# Redesigning a minibinder for a Chloroflexota HIT domain-containing protein

Target sequence: MSDDTFVPIINGDAPGKIIARDVIRRFAIIESLHPEAAVHWLAVPYEPVPSIEELEENNRERFLDLVEFAVSEAKAQATDYPELGLGFTIKFHFGAFETVPHAKLHILSSE

Starting binder: MAEEELEELLDFLEELKDSGYKVEYREEDGEKYIIVYERDNEDEDEDALLKVSFVPPSDDGPGLIIELSFRNKEDREERLNLFFRLWNRIR

Folding the sequences together gives this model.
Amino acid sequence: MSDDTFVPIINGDAPGKIIARDVIRRFAIIESLHPEAAVHWLAVPYEPVPSIEELEENNRERFLDLVEFAVSEAKAQATDYPELGLGFTIKFHFGAFETVPHAKLHILSSE
Amino acid sequence: MAEEELEELLDFLEELKDSGYKVEYREEDGEKYIIVYERDNEDEDEDALLKVSFVPPSDDGPGLIIELSFRNKEDREERLNLFFRLWNRIR
């Protein structure tokens, strides 16, 4: 079984900062190791689906739920991370841009 | 990019222009991208609300990046609507 970068972090078996979880729907917000903004987080499902294309193709409702989760958490976390209150971006990578296999949405503050 | 996908993208861009969005197309350093701004306004420092970046076809196929920018919670429905209108046309 090839290793998934995010599953060990989600399970607490590898180091990583978990910002938030939806334990019922099995989503997590994880801090990016290579931030491009003051806030740079990754919204991921617990399951190791290789890409957001595949997630959407397999279960469109689950993909939509992940998008809603990312947006809702970015807004909810603005209390503790004021940079998000100034604005944020959800970034979707498709095709050749997906270099780490695991469906993820990027959350970036405007600053 | 398949010819039908390009036609759908161009149609989508025209719909956005007809709805009052400012739409730009740029090529920089071999990258091609489309930028959609908030509706016609006077501010030249406006942030993009939607950006679509393309990578030419390769051995692994084409690449695409979509960026949705939010200023506040009331933008959620508009931004998600734009995303799904785009996605339904190009997937």

All structures and outcomes here are computed, not measured, with each effect judged by comparing predicted interfaces.

## L to I at position 64, R to E at position 76

What follows from a subtle strand swap and a charge reversal on the binder's second helix? The modelled interaction gets stronger, and this becomes the working design, the base for further swaps. Binder I64 keeps leucine's backbone hydrogen bond and packing with target F94. Position 76 still touches target V71 but trades a salt bridge with target E68 for one with K75, possibly a better-placed partner.

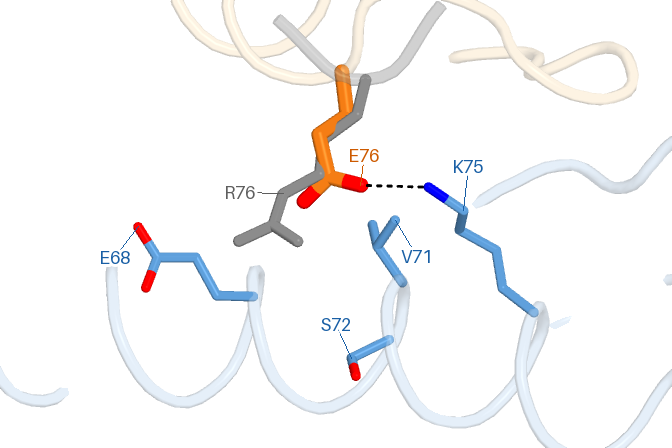
R to E at position 76, with the old side chain gray, the new one orange, and target E68, V71, S72 and K75 blue. Here and below, any dashes link polar atoms that lie close in one sampled model; the text follows the consensus of the predictions, so the two can differ.

## G to N at position 61, E to P at position 76

How does proline fare in that helix, alongside a larger loop residue? The pair weakens the modelled interaction and is dropped. Binder N61 makes fuller contact with target A96, but P76 loses the salt bridge to target K75. Proline may also strain the helix.

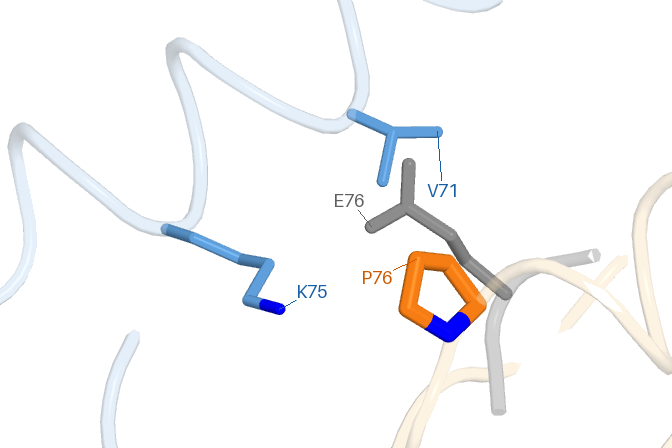
E to P at position 76, beside target V71 and K75.

## L to F at position 68, R to E at position 71

What about a ring on the fourth strand and an acid in the next loop? The modelled interaction gets much weaker, so neither stays. Binder L68 had a backbone hydrogen bond to target I90, while R71 only grazed target G87. The variant cannot be placed reliably, leaving crowding by the ring as a guess.

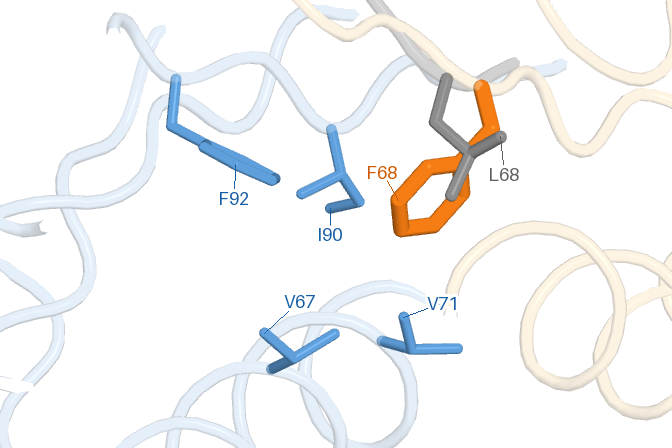
L to F at position 68, with target V67, V71, I90 and F92.

## E to N at position 67, L to Y at position 68

Does tyrosine suit this strand, next to a neutral neighbor? The result is a much weaker modelled interaction, and both swaps are discarded. Binder E67 had rested against target T89 and K91, beside L68's backbone bond. The new arrangement is uncertain, but a ring at 68 is again a suspect.

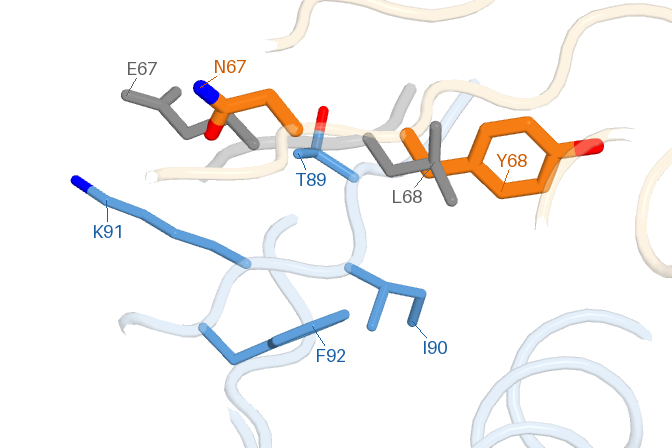
E to N at position 67 and L to Y at position 68, with target T89 through F92.

## S to T at position 69, F to L at position 84

Do two conservative swaps make a difference? The modelled interaction holds about steady, and the working design stands. Binder T69 retains a hydroxyl and the hydrogen bond to target T89. Binder L84, still hydrophobic, meets target L64 as phenylalanine did.

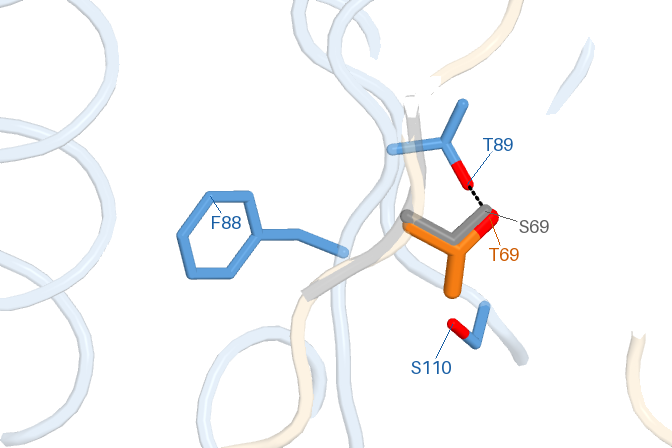
S to T at position 69, near target F88, T89 and S110.

## F to I at position 70, R to K at position 91

Can smaller side chains of similar character do the same jobs? The modelled interaction weakens, so they are set aside. Binder I70 keeps its backbone bond and packing with target F88 but loses the ring's reach to target V71 and I90, a plausible cause. Binder S69 also loses its hydrogen bond, while K91 preserves the salt bridge to target E56.

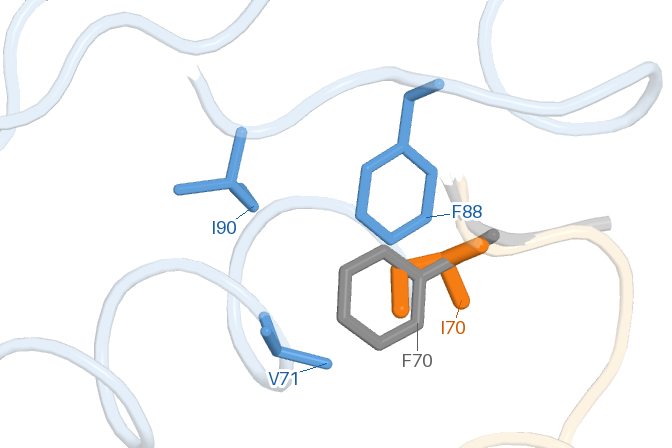
F to I at position 70, among target V71, F88 and I90.

## E to D at position 67, F to Y at position 84

What do a shorter acid and an added hydroxyl bring? They leave the modelled interaction essentially unchanged and are not adopted. Binder D67 keeps its packing and adds a salt bridge to target K91, while Y84 still leans on target L64. An extra charge pair does not guarantee a predicted gain.

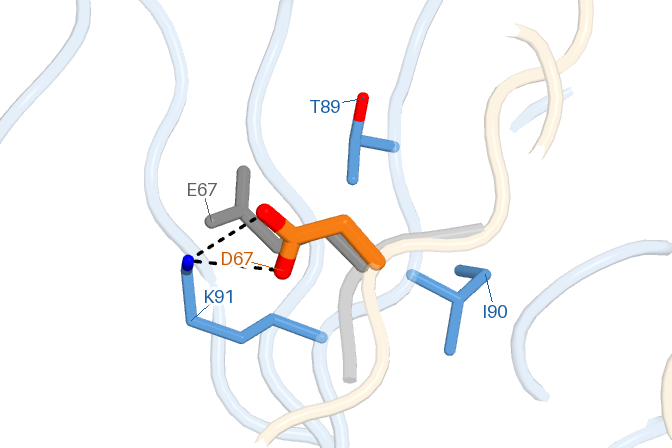
E to D at position 67, facing target T89, I90 and K91.

## P to S at position 62, F to Y at position 83

How are hydroxyls received in a loop and the second helix? The modelled interaction comes out weaker, and neither is kept. Binder S62 loses proline's backbone bond to target A96. Binder Y83 touches target F94 as well as F63 and F92, but these oily surroundings may suit its hydroxyl poorly.

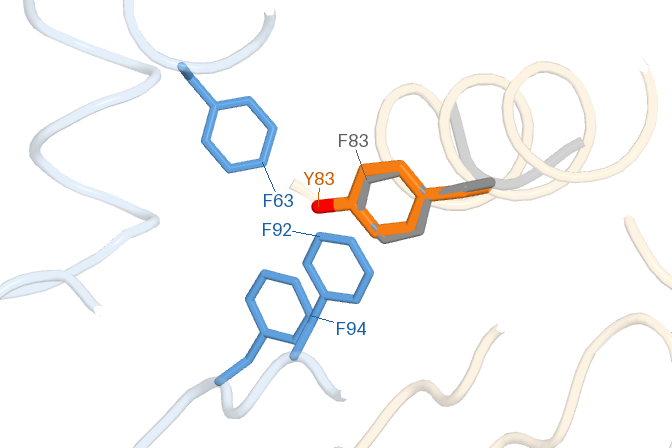
F to Y at position 83, with target F63, F92 and F94.

## G to N at position 63, E to A at position 67

What if one strand residue grows while another shrinks? The modelled interaction weakens sharply, and the working design stays as it is. Binder N63 presses on target G95, where glycine made only light contact, and neighboring P62 loses its backbone bond to target A96. Binder A67 gives up most contact with target T89 and K91. Either swap could be responsible.

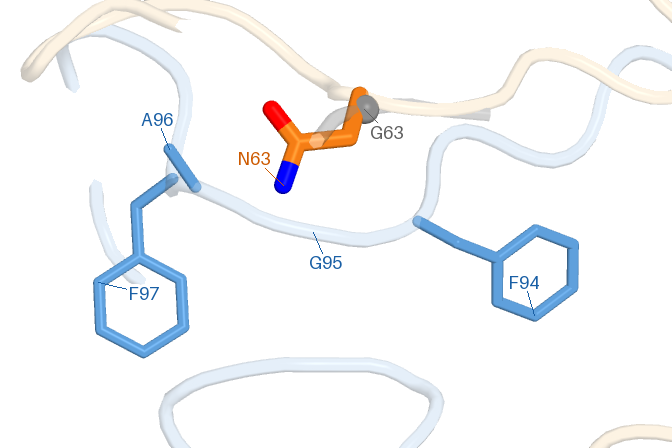
G to N at position 63, alongside target F94 through F97.

## P to V at position 62, W to R at position 87

What comes of replacing a loop proline and a helix tryptophan? The modelled interaction strengthens, and both swaps enter the working design. Binder W87 lay against target E53, E56 and F94. Arginine keeps the F94 contact and forms a salt bridge with E56, suggesting that its long stem and charged tip suit this mixed surface.

Binder V62 loses the backbone bond to target A96. Elsewhere, binder R71 gains a hydrogen bond to target S110, and binder F84 reaches target V67.

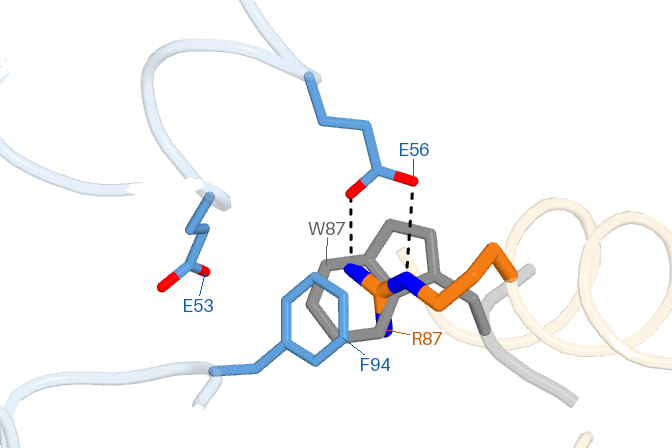
W to R at position 87, near target E53, E56 and F94.

## L to I at position 68, F to L at position 83

Are these hydrophobic side chains interchangeable? The modelled interaction becomes far weaker, and the pair is rejected. Binder F83 had nestled among target F63, F92 and F94, with binder L68 bonded to target I90. Losing aromatic packing could matter, but there is no dependable structure to check.

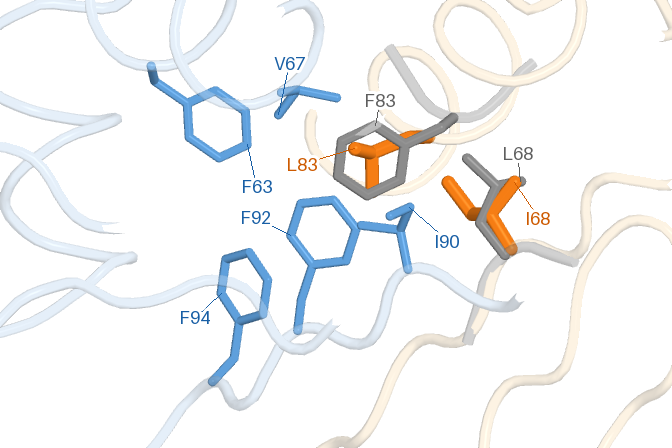
L to I at position 68 and F to L at position 83, with target F63, V67, I90, F92 and F94.

## D to P at position 45, R to A at position 91

What does removing two loop charges do? It makes the modelled interaction stronger, and both swaps carry forward. Position 45 has no lasting target contact before or after. Binder A91 gives up a salt bridge and hydrogen bond with target E56, but removes a positive charge near target R60, perhaps easing repulsion.

Binder F83 and F84 gain contacts with target V67 and E68 respectively, while binder R71 loses its bond to target S110.

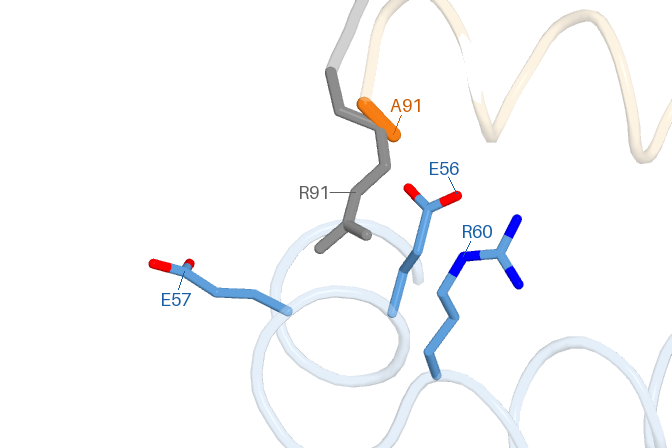
R to A at position 91, beside target E56, E57 and R60.

## R to K at position 71, N to P at position 72

Does altering the loop after the fourth strand matter? The modelled interaction is about the same, so the working design remains. Binder K71 makes no steady contact, while P72 newly meets target A78, G85 and F88. Gains like these may be offset as binder F83 and F84 lose their contacts with target V67 and E68, respectively.

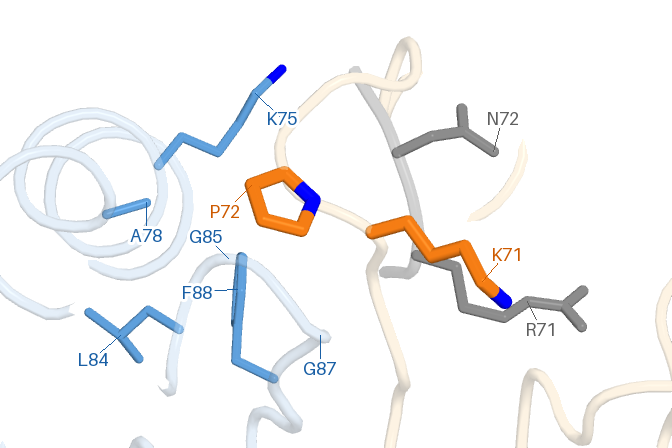
R to K at position 71 and N to P at position 72, with the old binder laid onto the new pose near target K75, A78, G85 and F88.

## E to D at position 67, E to L at position 76

What happens when one acid shortens and another turns hydrophobic? A far weaker modelled interaction rules the pair out. The variant has no trustworthy placement, but leucine cannot reproduce binder E76's salt bridge to target K75. That seems the likelier cause, since D67 was tolerated in an earlier pairing.

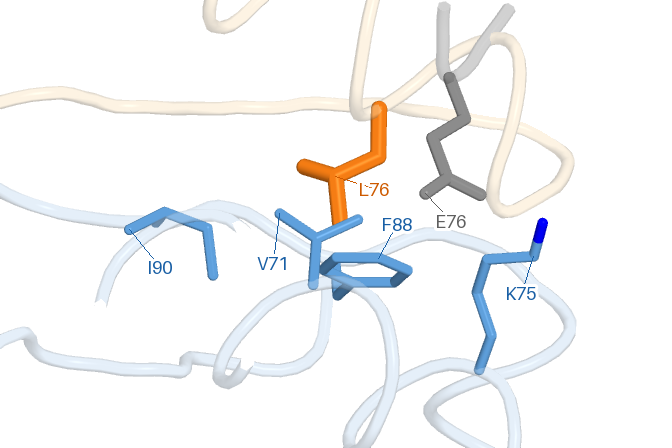
E to L at position 76, laid onto the earlier design's pose beside target V71, K75, F88 and I90.

## I to L at position 65, S to T at position 69

Is the strand sensitive to side-chain branching? The modelled interaction gets weaker, and the swaps are left behind. Both keep their target partners: K91, H93 and F97 for position 65, and T89 for position 69. The cost may be indirect, as binder I64, F83 and F84 lose some packing, although V62 gains a backbone bond.

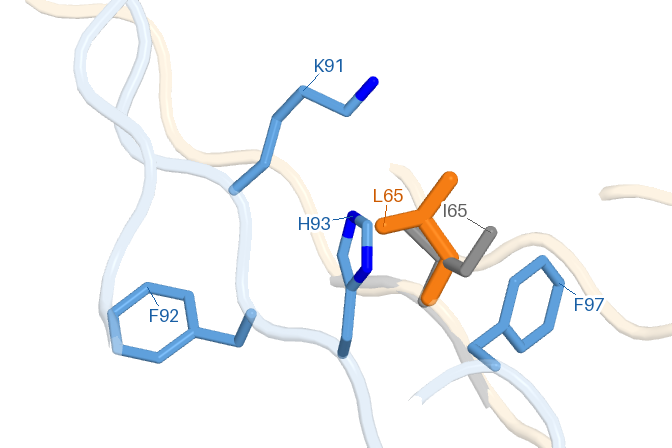
I to L at position 65, with target K91, F92, H93 and F97.

## I to L at position 65, L to F at position 68

How does that leucine combine with a ring farther along the strand? The modelled interaction weakens greatly, so neither is retained. The prediction is too uncertain to show whether the packing at 65 or the backbone bond at 68 survives. Every variant altering binder L68 has fared this way, though always with a second swap.

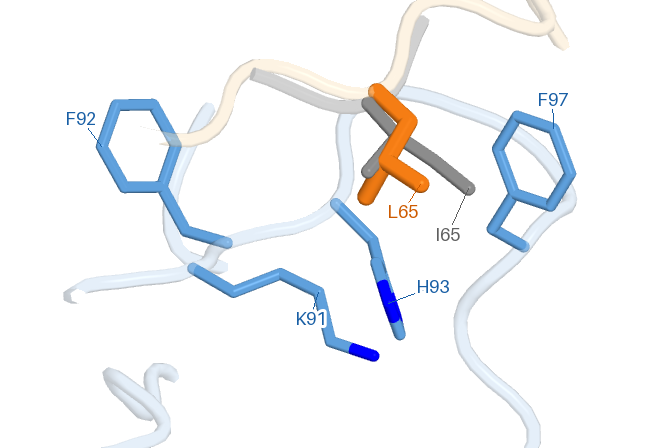
I to L at position 65, near target K91, F92, H93 and F97.

## R to N at position 71, F to L at position 84

What does leucine at 84 do alongside a neutral loop residue? The modelled interaction is much weaker, and the swaps are dropped. Binder N71 gains a hydrogen bond to target S110, but L84 touches only target L64, where phenylalanine also reached V67 and E68. Binder E76 and F83 lose packing too. Leucine was tolerated earlier, so either the ring's role has grown or N71 contributes.

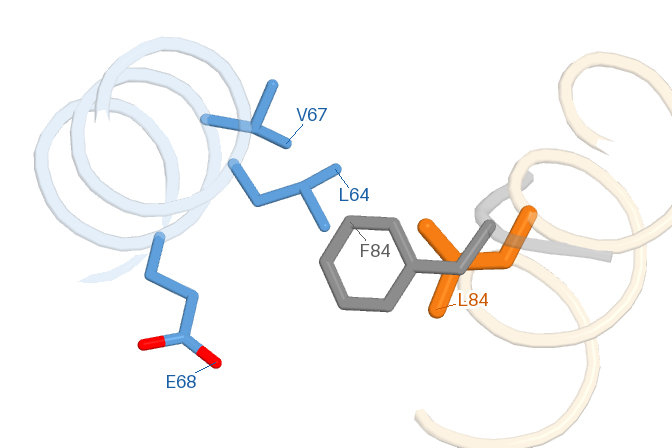
F to L at position 84, facing target L64, V67 and E68.

## What this target wants from a binder

The best design has a far stronger modelled interaction than the start. It carries D to P at position 45, P to V at position 62, L to I at position 64, R to E at position 76, W to R at position 87 and R to A at position 91.

Its sequence: MAEEELEELLDFLEELKDSGYKVEYREEDGEKYIIVYERDNEDEPEDALLKVSFVPPSDDGVGIIIELSFRNKEDEEERLNLFFRLRNRIA

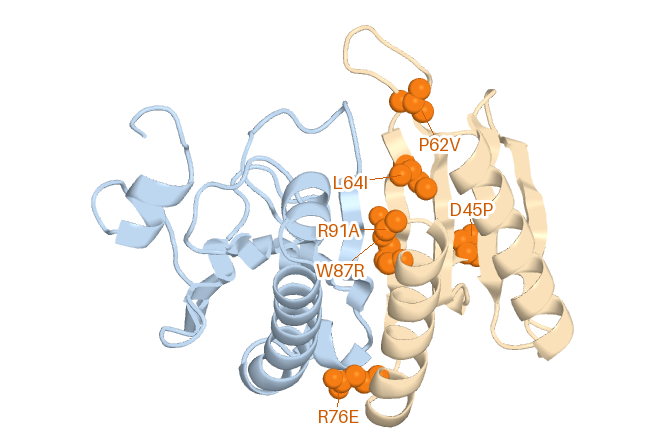
The whole complex, with the target pale blue, the binder pale orange and changed side chains as orange spheres.

The predictions favor a binder strand whose positions 64, 66, 68 and 70 form backbone hydrogen bonds with target F94, F92, I90 and F88. Along it, they favor isoleucines at 64 through 66, an acid at 67, leucine at 68, a small hydroxyl side chain at 69 and phenylalanine at 70.

On the binder's helix, they favor F83 and F84 covering the hydrophobic patch of target F63, L64, V67 and F92. Around that patch, binder E76, R87 and N88 supply polar partners for target K75, E56 and R60.

The predictions discourage replacing binder L68, shrinking the rings at 70, 83 or 84, enlarging G63, removing the acid at 76 or keeping a positive charge at 91. Because every trial paired two swaps, these single-position preferences remain inferences.